# A minibinder against biotin carboxyl carrier protein

The starting design is a 65-residue minibinder that lays a long helix, a strand and a short helix against the biotin carboxyl carrier protein of *Haemophilus influenzae* acetyl-CoA carboxylase. All structures and binding effects are computed, not measured, and could be mistaken.

Target sequence: MDIRKIKKLIELVEESGITELEVQEEEGTVRISRAAPVIAPAAVQYAAAPVVAPTPAAAPAQVPAAATTAPAASDELSGHLVRSPMVGTFYRSPSPEAKAFVEVGQSVKVGDALCIVEAMKMMNRIEADKAGVVKAILINDGNAVEFDEPLIVIE

Starting design: SPENMAAFERANREAAELIRATRARTLKELNDFDAADGLPPKPYPIRVTPDFEKIALENGFQPPP

Predicted starting complex, target first:
């Protein structure tokens, strides 16, 4: 990613009032986050940043790699896509100790709970809007989801 | 409360609009750089995380205790 493009992305994050912008390209992923000031290395915003030159005069800088999410297959899978009605965090169960609402291969009916999307202590239980069999679960437990993001495929 | 749910729903709509607008602007700016270099437009998968807490509070949402 060109440094001029990265600078523009930073400006966009600052101007837009968003907390994170992630852009994927052929050579990697650039993630810009408005992190809290107590985050360790100052260069974290440039995860795909310029090569940290082996500077003989300076201590080595660390650029921590952001956790990489490998999303499942394309949302072009055959079947009905259940989409998130809100921005939030995806959970497959009602609590960390509970079993998941559904598993891949499980039969569901309209109104059966599938997952939860939580934001600002508001938990929105996502229910099946179509009867069928869960073909795929596209989001990992604890991951952020966007508005209208495909979560679960029912066939 | 009905008023609190209405505020939450307004915040969701505002966040969705912010996501779409930011994604579109980001794609345009990146493709403008590529066009200036004589390159064809590229797909850039873009994920935007809005400051939903700020948006919700500005819409009057009161988080449960």
């Amino acid at each position: 990613m060109d440094i001029r493009k990265i600078k523009k992305l930073i400006e966009l994050v600052e101007e837009s009032g968003i907390t994170e912008l992630e852009v994927q390209e052929e050579e990697g992923t650039v993630r810009i986050s408005r992190a809290a000031p107590v985050i360790a290395p100052a260069a974290v915003q440039y995860a795909a940043a310029p090569v940290v030159a082996p500077t003989p005069a300076a201590a080595p800088a660390q650029v921590p790699a952001a956790a990489t999410t490998a999303p499942a297959a394309s949302d072009e899978l055959s079947g009905h896509l259940v989409r998130s009605p809100m921005v939030g965090t995806f959970y497959r169960s009602p609590s960390p100790e509970a079993k998941a609402f559904v598993e891949v291969g499980q039969s569901v009916k309209v109104g059966d709970a599938l997952c939860i999307v939580e934001a600002m202590k508001m938990m929105n239980r996502i229910e099946a809007d179509k009867a069928g069999v869960v073909k795929a679960i596209l989001i990992n437990d604890g991951n952020a989801v966007e508005f209208d993001e495909p979560l679960i495929v029912i066939e | 409360s009905p008023e609190n749910m209405a505020a939450f729903e307004r915040a969701n709509r505002e966040a969705a609009e912010l996501i779409r607008a930011t994604r579109a602007r980001t794609l345009k700016e990146l493709n403008d750089f590529d066009a200036a270099d004589g390159l064809p437009p590229k797909p850039y998968p873009i994920r935007v995380t809005p400051d939903f807490e700020k948006i919700a509070l500005e819409n009057g949402f009161q988080p449960p205790p």

The binder's long helix rests Leu30 and Phe33 on the target's N-terminal helix. Its strand, Ile46 to Pro50, pairs with the target backbone around Thr19 to Glu22, beside the acidic Glu146 and Glu149. Its short helix and tail cover target Met120 and Met122.

## The strand and its acidic surroundings

In trial 1, when I46N+V48W+P64W is introduced into the starting design, predicted binding is greatly weakened. Binder Ile46, Val48 and Pro64 originally meet target Val23, Ile18 and Met122, respectively. A polar amide and bulky indoles may fit these hydrophobic sites poorly, but the variant cannot be placed reliably.

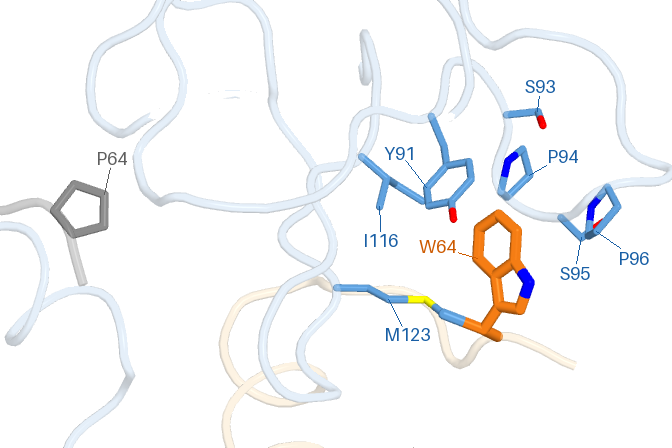
P64W near target Tyr91, Pro94 and Pro96, with the old binder overlaid on the new pose (old side chain gray, new orange, target blue). Dashes in these pictures mark polar contacts in a single prediction; the discussion ignores those that don't recur across predictions.

In trial 2, once N12Q+I19Q+R47K+E53D is made, the modelled interaction is greatly strengthened. Binder Gln12, longer than asparagine, hydrogen-bonds to the backbone of target Val87, and Gln19 settles against target Glu146, which isoleucine only grazed. Lys47 keeps the salt bridge to target Glu149 but not Glu146, while Asp53 leaves target Met120. No substitution can be credited alone, and all four are carried forward.

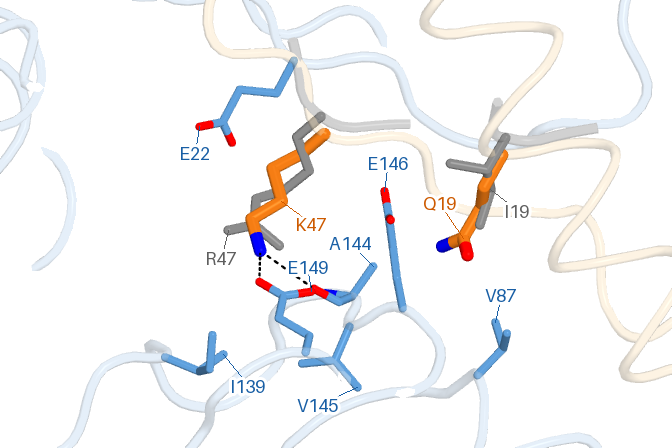
R47K and I19Q beside target Glu22, Val87, Glu146 and Glu149.

In trial 3, Q19Y+R25D+D51E is predicted to be highly detrimental relative to the best design so far. No reliable placement emerges. Binder Arg25 had paired with target Glu15, so charge reversal may cause repulsion, although the other substitutions also alter interface residues.

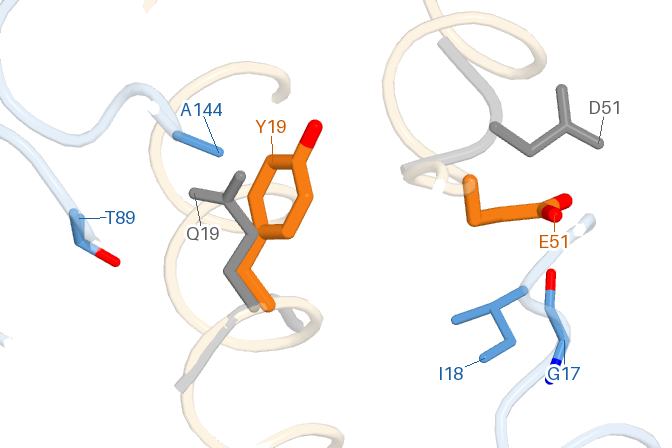
D51E and Q19Y near target Gly17, Ile18, Thr89 and Ala144, with the old binder overlaid on the new pose.

In trial 4, the R23K+D37N+K47R+P50V variant is expected to keep about the same affinity, and it is not adopted. Binder Lys23 preserves the salt bridge to target Glu146. Arg47 adds one to target Glu22 while Asn37 loses one to target Arg4, possibly an even exchange. Val50, like proline, makes little contact.

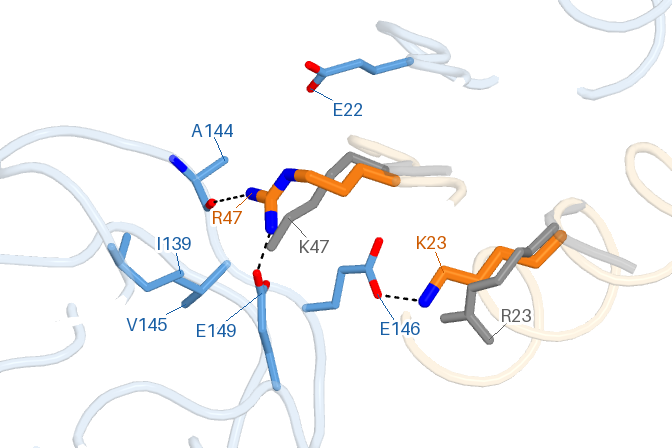
K47R and R23K beside target Glu22, Glu146 and Glu149.

In trial 5, when E9L+Q19I+R23K+P43K is introduced, computed binding is weakened. Binder positions 9 and 43 stay off the target, and 19 and 23 still meet target Glu146. Binder Leu30 loses target Leu9 and Val23, but the substituted positions offer no clear explanation.

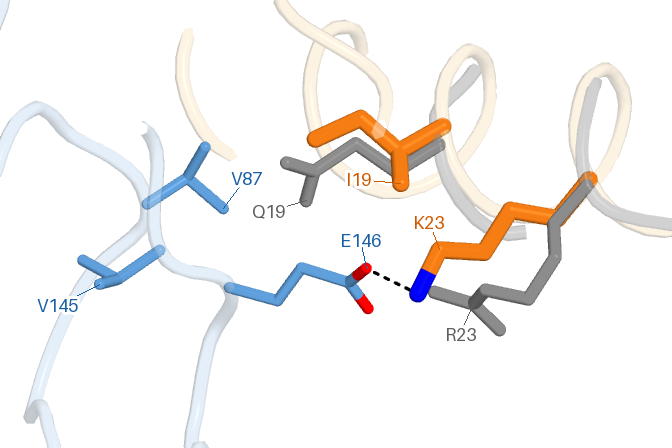
Q19I and R23K beside target Val87, Val145 and Glu146.

In trial 6, once Q19L+D37N+T49A is made, the predicted interaction is severely undermined. Binder Ala49 retains the strand's backbone bonds and Leu19 still meets target Glu146. Asn37 loses the bridge to target Arg4, but trial 4 tolerated that, which casts suspicion on the smaller side chain at 49 or the nonpolar one at 19.

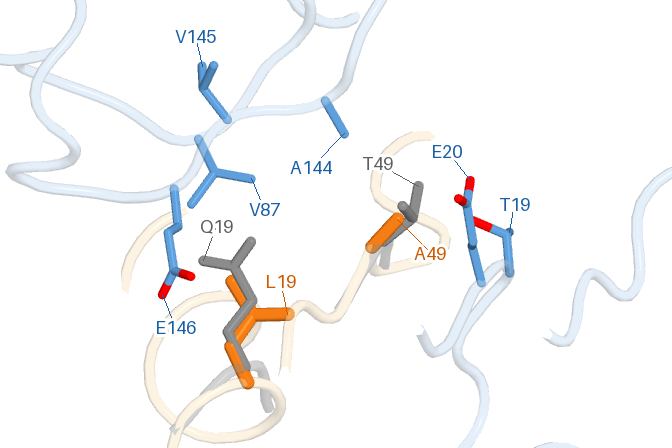
T49A and Q19L beside target Thr19, Glu20 and Glu146.

In trial 7, R13K+A24E+T49I is predicted to benefit binding, and it becomes the best design so far. Binder Ile49 keeps threonine's backbone bonds and extends its packing from target Glu20 to Ala144, Val145 and Glu146. Because Lys13 and Glu24 form no lasting contacts, this larger hydrophobic side chain is the plausible contributor, though it is not tested alone.

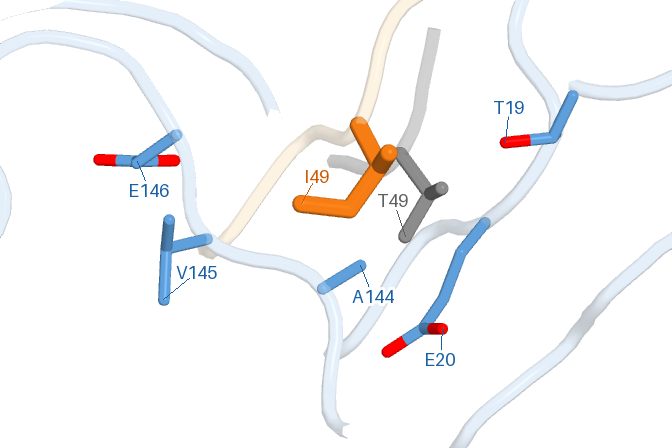
T49I among target Thr19, Glu20, Ala144, Val145 and Glu146.

In trial 8, the P43K+I49T+F61Y variant is expected to lose much affinity. Binder Thr49 no longer reaches target Val145 and Glu146, consistent with a need for that packing. However, Tyr61 also exchanges contact with target Met122 for a hydrogen bond to the Met120 backbone. Lys43 only brushes target Gln24.

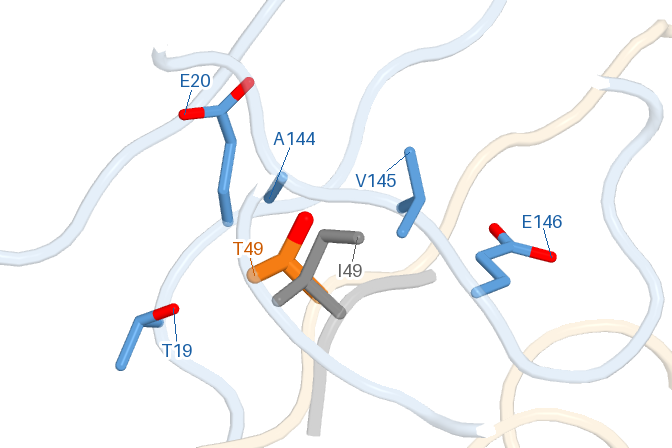
I49T among target Glu20, Ala144, Val145 and Glu146.

## The strand's flanks and the long helix

In trial 9, when E29Y+I46M+F61M is introduced, modelled binding is greatly weakened. Both methionines keep their predecessors' partners and binder Tyr29 adds target Lys5, but Arg25 loses its bridge to target Glu15. Flexible methionines may pack less firmly than branched or aromatic side chains, though the contacts do not establish this.

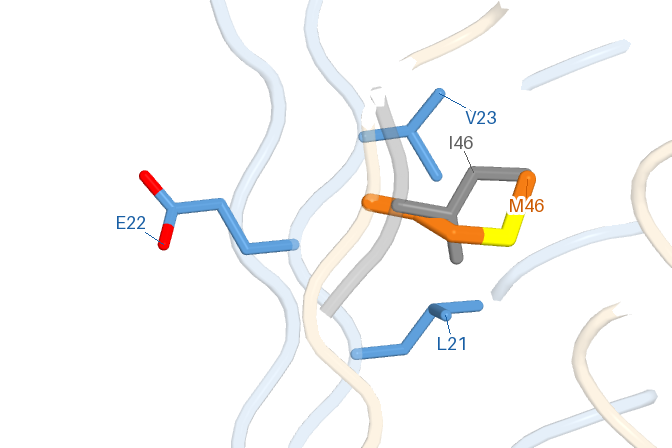
I46M beside target Leu21, Glu22 and Val23.

In trial 10, once Y44D+P45L+K47S is made, the computed interaction is severely undermined. Binder Tyr44 had hydrogen-bonded to target Lys5 and lain against Val23 and Glu25; aspartate loses these contacts and probably repels Glu25. Ser47 also forfeits the bridge to target Glu149, whereas Leu45 preserves proline's contacts with target Gln24.

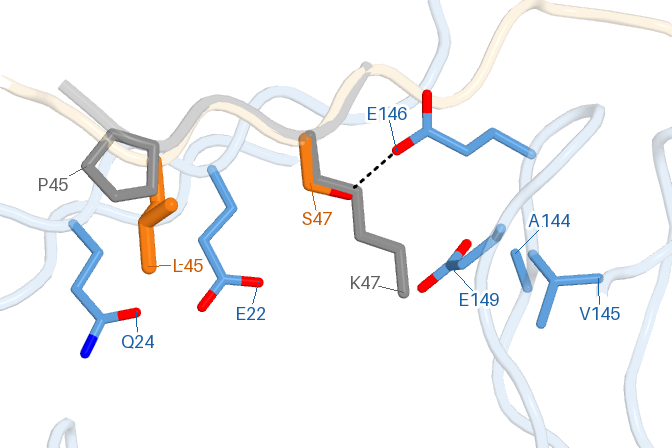
K47S and P45L beside target Glu22, Gln24, Glu146 and Glu149.

In trial 11, E14Q+Q19I+A36E+P45K is predicted to be detrimental to binding. Binder Ile19 cannot make the hydrogen bond that Gln19 now forms with the backbone of target Phe147. That loss may outweigh a new bridge from Glu36 to target Arg4. Gln14 remains out of contact, and Lys45 still holds target Gln24.

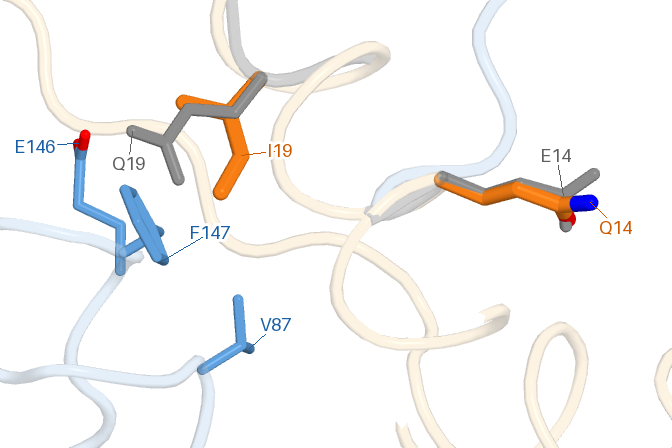
Q19I and E14Q with target Val87, Glu146 and Phe147.

In trial 12, the Q19I+K47R+I49T variant is expected to lose affinity. Binder Arg47 maintains the bridge to target Glu149, but Ile19 releases target Phe147 and Thr49 releases target Val145 and Glu146. Together these reversions probably loosen the grip on this stretch.

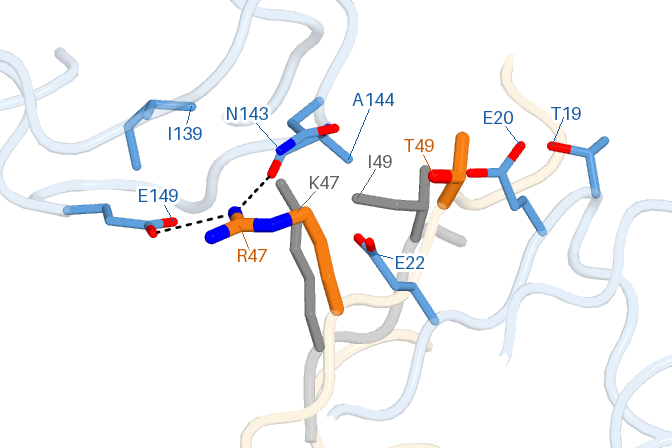
K47R and I49T beside target Glu20, Glu22, Ala144 and Glu149.

In trial 13, when A16M+L18K+K47H is introduced, predicted binding is sharply weakened. Binder Met16 gains target Val87, and Lys18 bonds to the backbone of target Ser16. His47, shorter than lysine and mostly uncharged, loses target Ala144, Glu146 and Glu149, keeping only its backbone pairing. As in trial 10, the missing positive charge may matter.

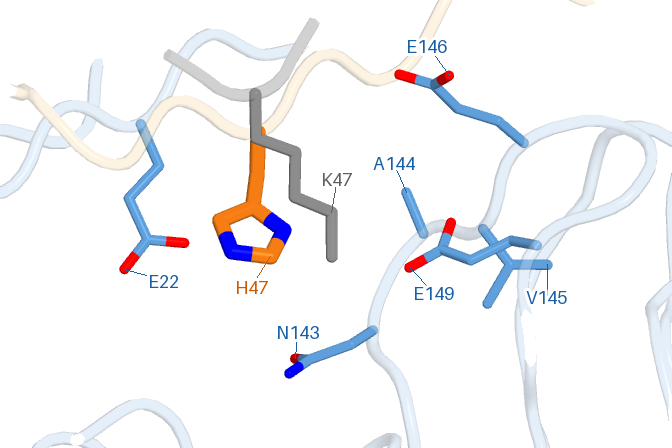
K47H beside target Glu22, Ala144, Glu146 and Glu149.

In trial 14, once I49R+P50T+D51Q is made, the modelled interaction is greatly undermined. The binder shifts, and its Arg49 bridges to target Glu118 instead of covering Ala144 to Glu146. Thr50 loses target Val87, and Gln51 loses the backbone pairing with target Gly17. The original seating apparently cannot accommodate this combination.

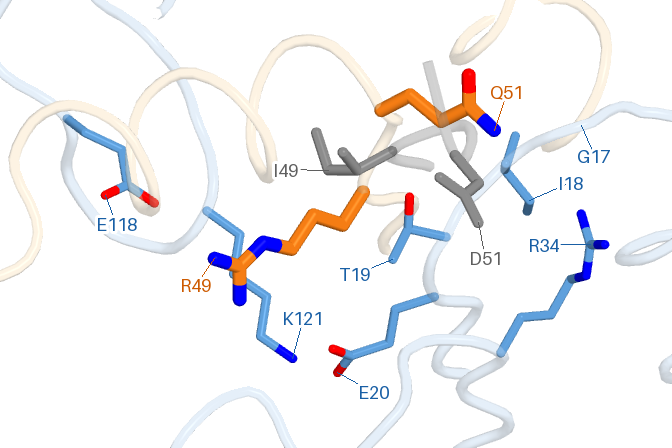
I49R and D51Q with target Gly17, Thr19, Glu20 and Glu118.

In trial 15, R23K+E29Y+D53E is predicted to be roughly neutral, and the best design so far stands. Binder Lys23, Tyr29 and Glu53 retain target Glu146, Lys8 and Met120, respectively, suggesting some latitude at these positions.

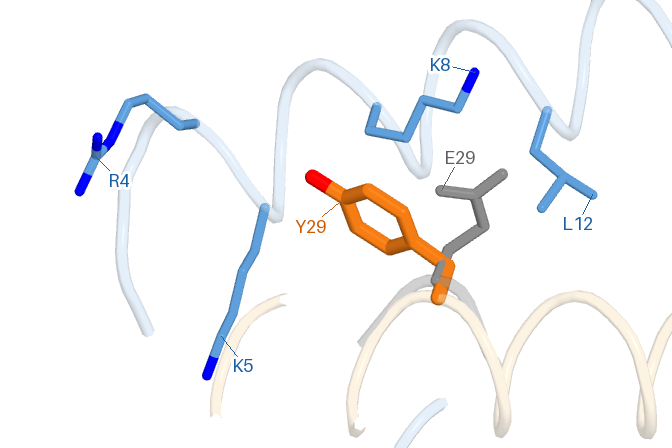
E29Y beside target Arg4, Lys5, Lys8 and Leu12.

## The methionine patch

In trial 16, the F8S+Q12M+Q19F variant is expected to lose much affinity. Binder Phe8 had covered target Met86, Ala119 and Met122, which the small serine fails to do. Met12 and Phe19 still touch the target but lack the amides that bonded to its backbone at Val87 and Phe147. Any of these losses could contribute.

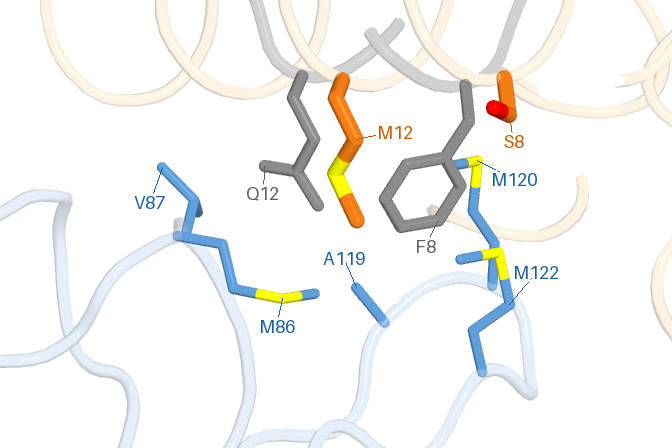
Q12M and F8S beside target Met86, Val87, Met120 and Met122.

In trial 17, when R23K+P43K+F61Y is introduced, computed binding is slightly improved, and the substitutions are kept. Binder Tyr61 gives up target Met122 but hydrogen-bonds to the Met120 backbone, presumably through its hydroxyl. Lys23 retains target Glu146, and Lys43 has no stable partner. Trial 8 also contained P43K and F61Y, which implicates I49T in that earlier decline.

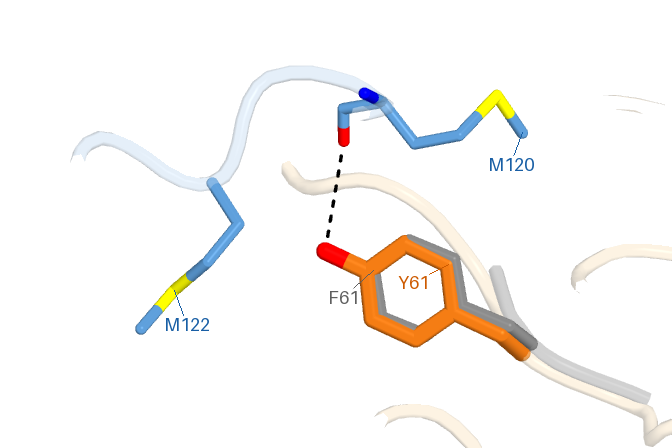
F61Y beside target Met120 and Met122.

In trial 18, once Q12L+I49A+Y61F is made, the predicted interaction is severely undermined. Binder Leu12 and Phe61 lose the hydrogen bonds to target Val87 and Met120, and Ala49 falls short of target Ala144 to Glu146. Lost polar anchors and lost packing may both be responsible.

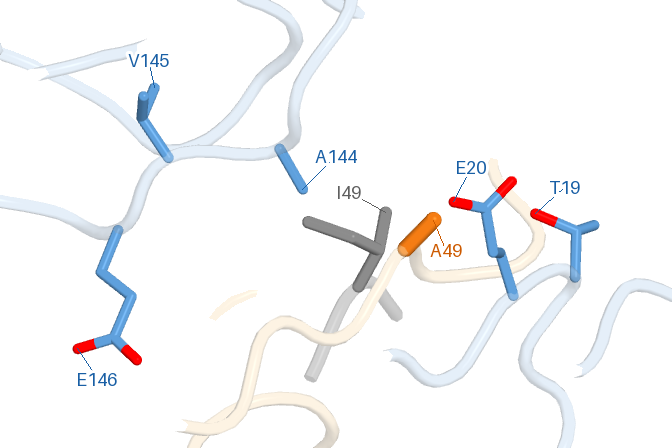
I49A among target Glu20, Ala144, Val145 and Glu146.

## The interface as a whole

The best design overall comes from trial 17 and is predicted to bind far better than the start. It carries N12Q+R13K+I19Q+R23K+A24E+P43K+R47K+T49I+E53D+F61Y, and its interface is modelled with confidence.

Final design: SPENMAAFERAQKEAAELQRATKERTLKELNDFDAADGLPPKKYPIKVIPDFDKIALENGYQPPP

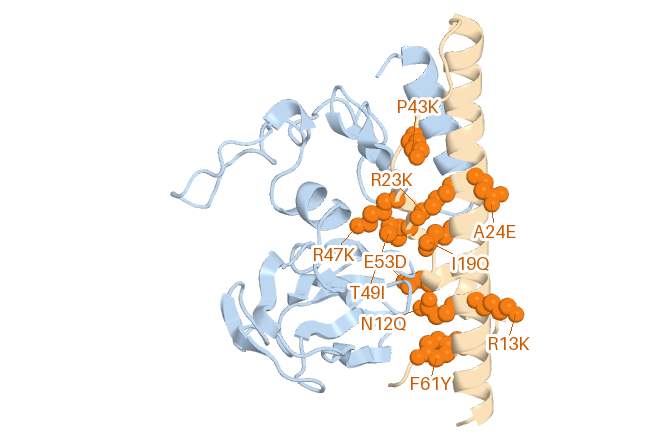
The final complex, with the target pale blue, the binder pale orange and side chains that differ from the start as orange spheres.

Because substitutions come in groups, preferences at single positions remain inferences. The predictions favor a paired binder strand with a branched hydrophobic isoleucine at 49, against target Ala144 to Glu146, and lysine or arginine at 47 and 23, facing target Glu149 and Glu146. They favor side chains that hydrogen-bond to the target backbone: glutamine at 12 and 19 and, more tentatively, tyrosine at 61. They also favor retaining the binder's aromatic Phe8 and Tyr44, aliphatic Ile46 and Val48, and positive Arg25.

The changes they disfavor in the binder are shrinking or charging position 49, making 12 or 19 hydrophobic, removing the charge at 47, and placing acids at 25 or 44, opposite the target's glutamates.